Substitution analysis of a nanobody designed against a response regulator receiver protein

The target was a response regulator receiver protein, with the sequence: MNKTEILVVGRHEQILETVVRLINNNPEWHGVGALTNAEAIQLFNHEVFDLVLLSSGIDKTEENDLRAYFIDHRPNTLIVQHYGGGSGLLTAEIYEALKNKQ

The starting nanobody sequence was: EVQLVESGGGVVQPGGSLRLSCAASGFNFRILLEYWYRQAAGIERELIASIYDDGRLLYADSVKGRFTISRDNSENTMYLQMNSLRAEDTGLYYCVKWLLSLDDPDDADAVWGQGTLVTVSS

This is the structural model for those sequences.
Amino acid sequence: MNKTEILVVGRHEQILETVVRLINNNPEWHGVGALTNAEAIQLFNHEVFDLVLLSSGIDKTEENDLRAYFIDHRPNTLIVQHYGGGSGLLTAEIYEALKNKQ
Amino acid sequence: EVQLVESGGGVVQPGGSLRLSCAASGFNFRILLEYWYRQAAGIERELIASIYDDGRLLYADSVKGRFTISRDNSENTMYLQMNSLRAEDTGLYYCVKWLLSLDDPDDADAVWGQGTLVTVSS
Repeated sequence: MNKTEILVVGRHEQILETVVRLINNNPEWHGVGALTNAEAIQLFNHEVFDLVLLSSGIDKTEENDLRAYFIDHRPNTLIVQHYGGGSGLLTAEIYEALKNKQ
Repeated sequence: EVQLVESGGGVVQPGGSLRLSCAASGFNFRILLEYWYRQAAGIERELIASIYDDGRLLYADSVKGRFTISRDNSENTMYLQMNSLRAEDTGLYYCVKWLLSLDDPDDADAVWGQGTLVTVSS
């Protein structure tokens, strides 16, 4: 059974835990979270993700570093910025990004 | 429902100062993260300052040393003190707060203000 693999990168532990839990409530999705660039890169190197979700609160320099790393290693990686808006908007953002993939 | 009310924007000369404020209305929530975004015309919005529930502060390099984020817990209000303003600081400034509902632990959400315009011009 193939689930959509989603990497969530954030900077606030409780916000990240909540977002990952909301993703994992969808039986079609599997989410894992990272609080630092190093952790995100480690996870990205060990698993193929369909989508990387960047949570709000990430410094622009660190965000640019992550985007460069992901694109350099897997150019077709979908990267979506999540600015907030509740569980309904989160779900819609993920579906929209995946729909536009192919 | 929680609403954010921003104020303090306006027109100011280069080198001047403004103080933005953002108050949350409503009950039964805990604030996890508060921050300011700004958006100039034709440019992607930029995170400029954050204050965490544990007191950590983060600033974009473009505003370090000139802007100070703070909050007044007694008034449930966040502030952005903007000093040494430059033309490049012109834009629409949005207050954003991540709130956790005390009634539902799965109801954590970011709430956005309407934006307050800052214009820095001679």

All structures and effects on binding were obtained by computation, and none was measured experimentally.

The first mutant changed binder Leu32 to Ser and Asp109 to Thr. In CDR1, Leu32 had rested against target His12, Gln14 and Ile15, while Asp109 in CDR3 had hydrogen-bonded to the backbone of target Gly85 and Gly86. The substitutions made predicted binding weaker. No reliable binding mode emerged, possibly because both shorter side chains fell out of reach of their partners.

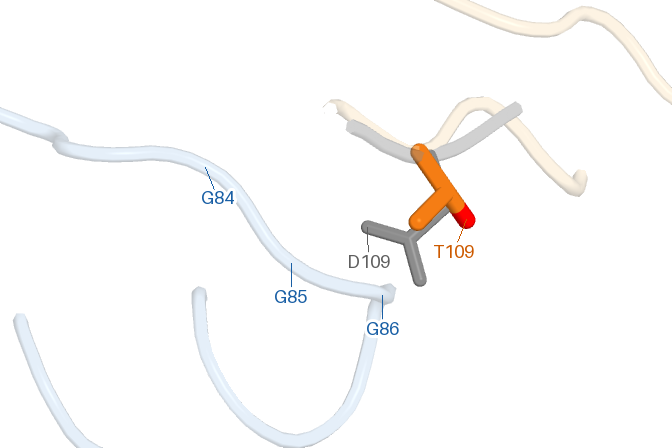
Asp109 to Thr beside target Gly84, Gly85 and Gly86, with the old side chain gray, the new one orange and target residues blue. These views use one predicted model apiece and draw its polar contacts as dashes; the text follows the consensus of the predictions, so the two can differ.

The starting sequence remained the parent for Arg56 to Asp (CDR2) and Trp98 to Pro (CDR3). Arg56 had grazed target Arg11, and Trp98 had contacted target Ile15 and hydrogen-bonded to Ser56. Predicted affinity went down. The complex could not be modelled confidently; proline lacks the indole's surface and hydrogen-bond donor, and may also have distorted the backbone.

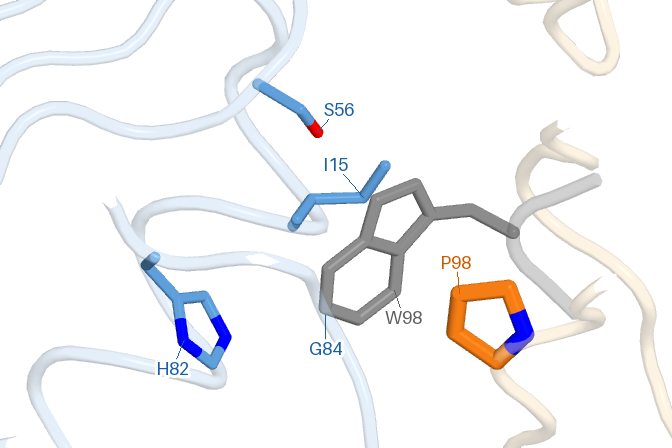
Trp98 to Pro, with target Ile15, Ser56, His82 and Gly84.

Binder Ile31 to Val was combined with Arg56 to Glu. Ile31 in CDR1 had made no persistent contact, and Arg56 only a marginal one with target Arg11. The computed consequence was weakened binding. The nanobody's placement was uncertain, but an acid at position 56 may have been repelled by target Glu13.

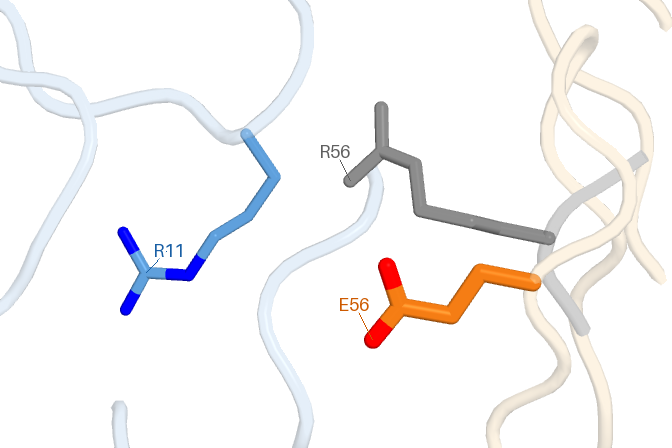
Arg56 to Glu near target Arg11.

Tyr35 to Asn (CDR1) and Asp53 to Gln (CDR2) replaced the binder's hydrogen-bond partners for target Ser56 and His12, respectively. This mutant was predicted to bind less strongly than the parent sequence. Its contacts could not be assigned, although losing nonpolar bulk beside Ser56 or negative charge beside His12 could have contributed.

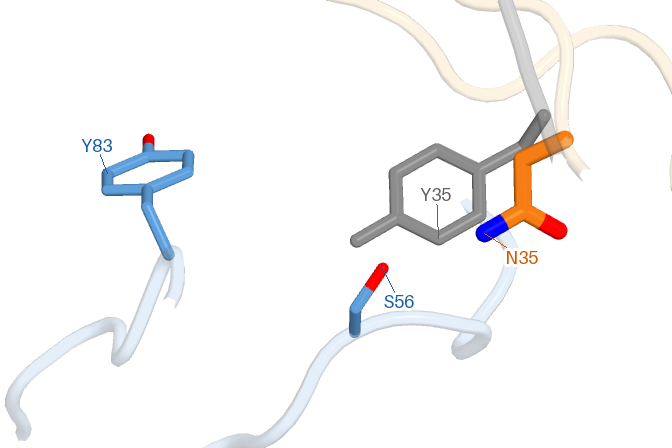
Tyr35 to Asn, with target Ser56 and Tyr83.

Leu32 to Phe was paired with Pro105 to Ala in CDR3. Leu32 had lain against target His12, Gln14 and Ile15, and the Pro105 backbone had hydrogen-bonded to target Arg21. Judged against the parent sequence, the pair conferred diminished predicted binding. No dependable structure resulted; the phenyl ring may have been too large for the space leucine occupied.

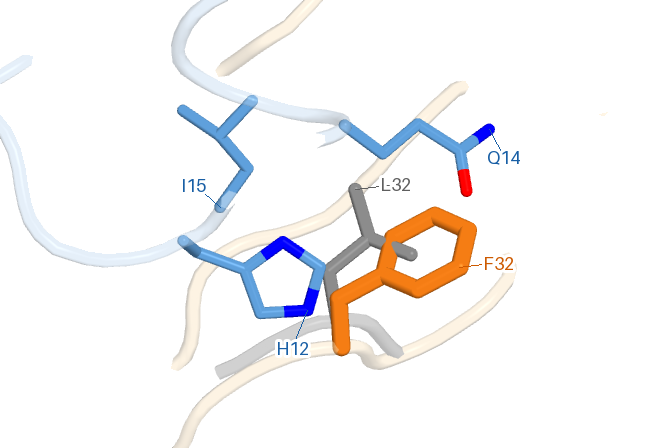
Leu32 to Phe beside target His12, Gln14 and Ile15.

Within CDR2, Tyr52 to Phe accompanied Asp53 to Lys. Tyr52 had leaned on target Arg11 and His12, and Asp53 had hydrogen-bonded to that histidine. The substitutions made modelled binding weaker. The binding geometry was unresolved, but phenylalanine preserves the ring, so the charge reversal seemed the likelier cause.

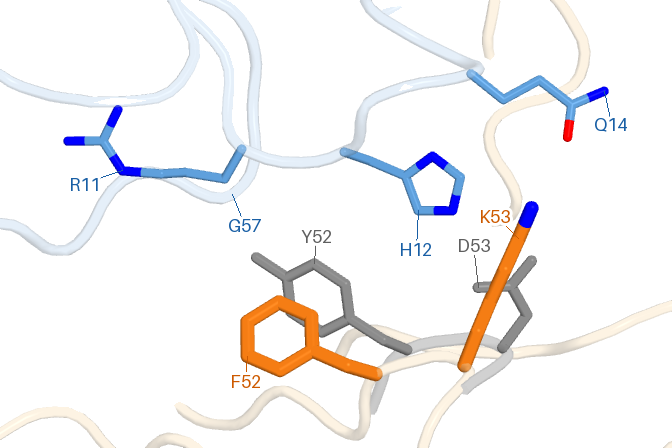
Tyr52 to Phe and Asp53 to Lys laid onto the parent pose, with target Arg11, His12, Gln14 and Gly57.

Another mutant carried Tyr35 to Phe and, in CDR2, Tyr59 to Ile. Tyr35 had both packed against and hydrogen-bonded to target Ser56, whereas Tyr59 had only brushed target Asp59. Predicted affinity stayed about level, and the parent sequence was retained. Phe35 contacted target Ser56 and Gly57, and Ile59 had no lasting partner, suggesting that the hydroxyl at position 35 was dispensable.

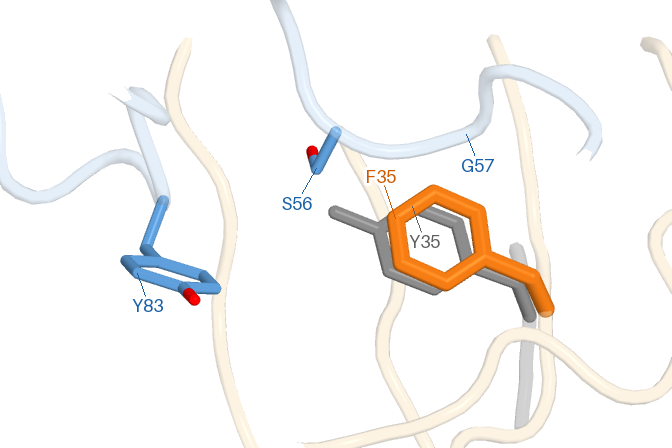
Tyr35 to Phe, with target Ser56, Gly57 and Tyr83.

Leu58 to His (CDR2) was introduced with Pro105 to Trp. Leu58 had sat against target Asp59, and Pro105 had bonded through its backbone to target Arg21. The predicted consequence was strengthened binding, and this mutant became the parent sequence. His58 kept the contact with target Asp59 and added a hydrogen bond, Trp105 made no stable contact, and binder Trp98 now reached target Gly84. A polar imidazole probably suited the carboxylate better than leucine did, although neither substitution was tested alone.

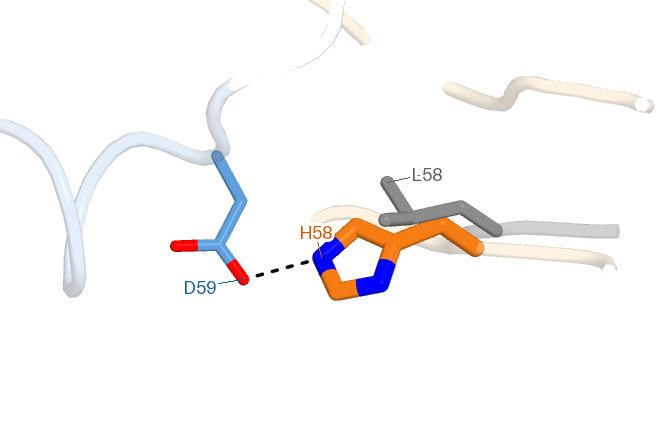
Leu58 to His beside target Asp59.

In this background, Asp53 to Asn and Asp109 to Ser replaced the acids bonded, respectively, to target His12 and to the backbone of target Gly85 and Gly86. The mutant was predicted to bind far less strongly than the parent sequence. It adopted no well-defined orientation, perhaps because neutral side chains accept hydrogen bonds less effectively than carboxylates.

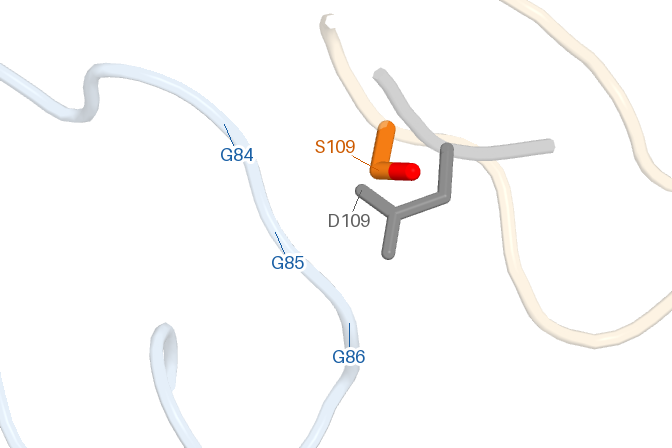
Asp109 to Ser, with target Gly84, Gly85 and Gly86.

Binder Arg56 to Trp was tested with Asp109 to Tyr. Both original residues had hydrogen-bonded to the target backbone, the arginine at Arg11 and the aspartate at Gly85 and Gly86. Relative to the parent sequence, the pair conferred greatly diminished predicted binding. No trustworthy complex was obtained; large aromatic rings may have fitted poorly at these polar contacts.

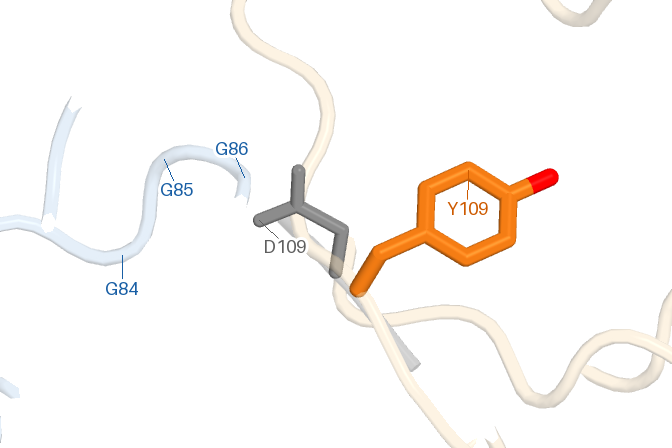
Asp109 to Tyr near target Gly84, Gly85 and Gly86.

Asp53 to Asn was then paired with Asp106 to Gln in CDR3. Asp53 had hydrogen-bonded to target His12, and Asp106 had formed a salt bridge with target Arg21. The substitutions made predicted binding weaker. New contacts could not be established, but amides broadly resemble these acids in shape, which pointed to the loss of charge.

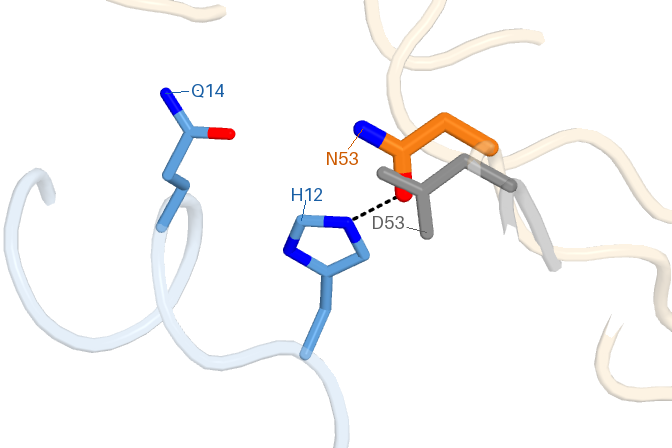
Asp53 to Asn, with target His12 and Gln14.

Tyr35 to Ile was combined with Ala108 to Leu in CDR3. Tyr35 had hydrogen-bonded to target Ser56, and Ala108 had touched target Thr18. Predicted affinity went up sharply, and both substitutions entered the parent sequence. Ile35 still lay against target Ser56, while Leu108 spanned Ile15 and Thr18 on the target helix. Binder Ala110 gained contact with target Gly84, and binder Asp109 let go of target Gly85. Fuller nonpolar coverage of the helix plausibly helped, though the two contributions were not separated.

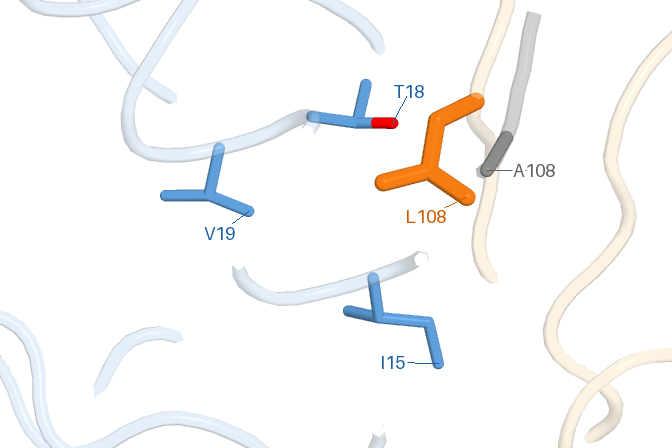
Ala108 to Leu beside target Ile15, Thr18 and Val19.

Two CDR3 substitutions followed, Leu100 to Met and Ala110 to Glu. Leu100 had contacted target Gln14, and Ala110 target Gly84. The computed consequence was strengthened binding, and both were carried forward. Met100 stayed against Gln14, whereas Glu110 hydrogen-bonded to target Ser56 and the backbone of Gly84 and Gly85. Further hydrogen bonds linked binder framework Tyr37 to target Gly57, and the Leu108 backbone to target Ser87. Glycines leave their backbone amides accessible, which probably favored the carboxylate, although methionine may also have contributed.

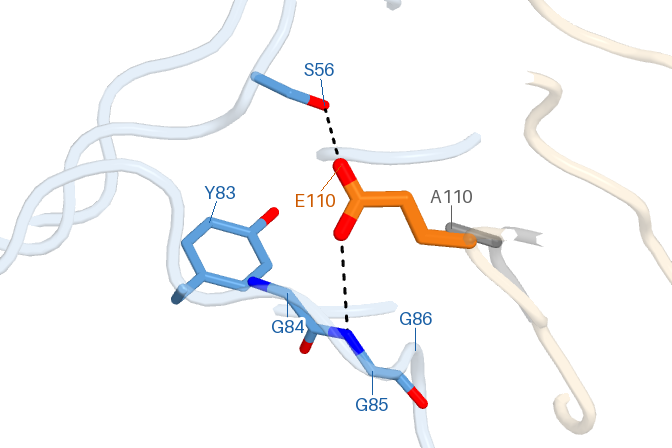
Ala110 to Glu, with target Ser56 and Tyr83 through Gly86.

Met100 to Tyr was made together with Asp106 to Ile. Met100 had touched target Gln14; Asp106 had paired with target Arg21, contacted Leu22 and bonded through its backbone to Ser87. The mutant was expected to bind much less strongly than the parent sequence. The nanobody sat differently, with Tyr100 lacking a steady partner and the Ile106 backbone bonded to target Thr91. Losing the salt bridge may have removed an anchor for CDR3.

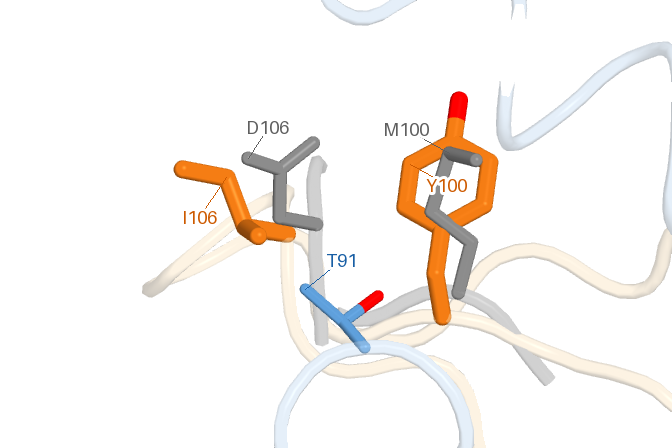
Asp106 to Ile and Met100 to Tyr, with the parent binder laid onto the new pose and target Thr91 drawn.

Arg30 to Leu (CDR1) and Asp53 to Ile replaced binder residues that had hydrogen-bonded to target Gln14 and His12, respectively. Judged against the parent sequence, they conferred markedly diminished predicted binding. Leu30 made no sustained contact, and Ile53 scarcely reached His12. Neither side chain can hydrogen-bond, and a new bond from binder Tyr52 to the target Arg11 backbone apparently did not compensate.

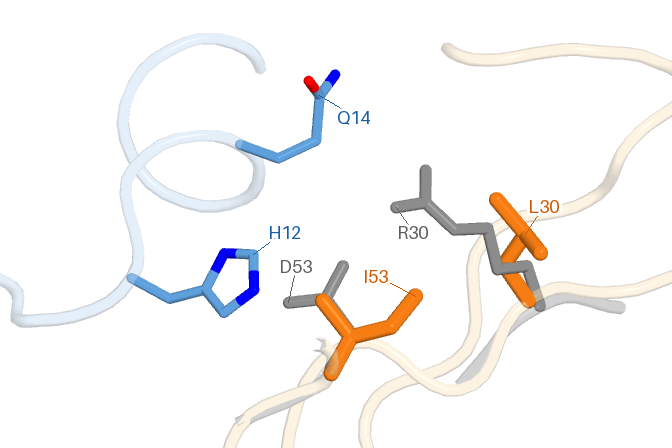
Asp53 to Ile and Arg30 to Leu, with target His12 and Gln14.

Asp106 to Lys was paired with Leu108 to Phe. Asp106 had formed the salt bridge to target Arg21, and Leu108 had covered target Ile15 and Thr18. The substitutions made predicted binding far weaker. Lys106 only skimmed target Thr18, Arg21 and Ser87, while Phe108 kept Thr18 and its backbone bonds to Ser87 but lost Ile15. Repulsion from the arginine and a poorly fitting ring were both plausible causes.

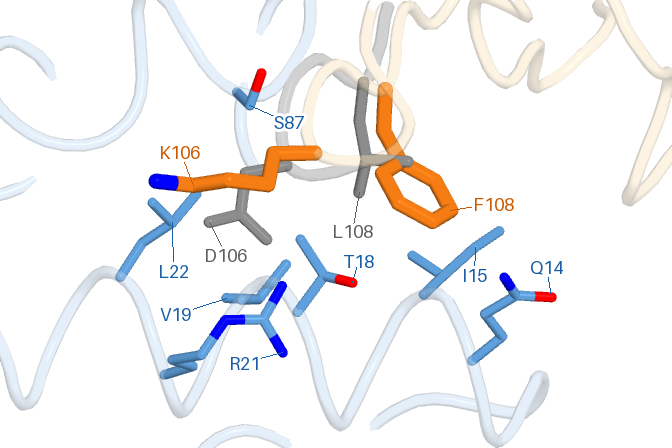
Leu108 to Phe and Asp106 to Lys, with target residues including Ile15, Thr18, Arg21 and Ser87.

The best design overall carried Tyr35 to Ile, Leu58 to His, Leu100 to Met, Pro105 to Trp, Ala108 to Leu and Ala110 to Glu. Its interface was modelled with confidence, and its predicted binding was far stronger than that of the starting nanobody.

Its sequence was: EVQLVESGGGVVQPGGSLRLSCAASGFNFRILLEIWYRQAAGIERELIASIYDDGRLHYADSVKGRFTISRDNSENTMYLQMNSLRAEDTGLYYCVKWLMSLDDWDDLDEVWGQGTLVTVSS

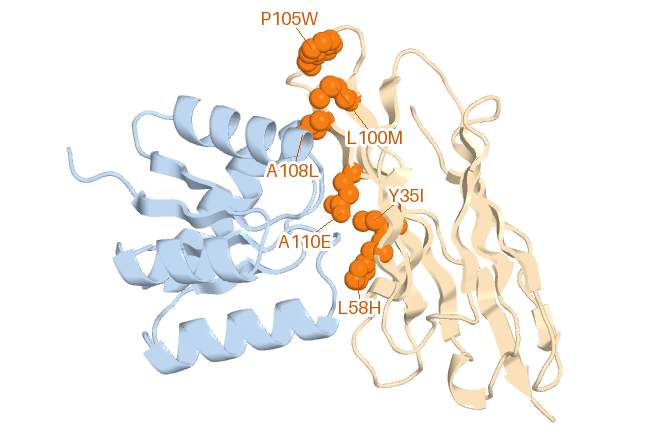
The whole final complex, with the target pale blue, the binder pale orange and side chains differing from the start as orange spheres.

Because substitutions came in pairs, preferences at single positions remained inferences. The predictions favored a binder that surrounded target Ile15 with the nonpolar side chains of Leu32, Leu33, Trp98 and Leu108, and kept a hydrophobic residue at position 35 against target Ser56. Around this core they favored acids: Asp53 for target His12, Asp106 for target Arg21, and Glu110 for the glycine-rich target loop initially held by Asp109. Binder Arg30, Glu44, Arg56 and His58 supplied complementary polar partners for target Gln14, Lys60, Glu13 and Asp59, respectively. The predictions disfavored mutants that removed the charge at binder positions 53 or 106, replaced Arg30, Arg56 or Trp98, left the glycine-rich loop without a carboxylate, or put phenylalanine in place of Leu32 or Leu108.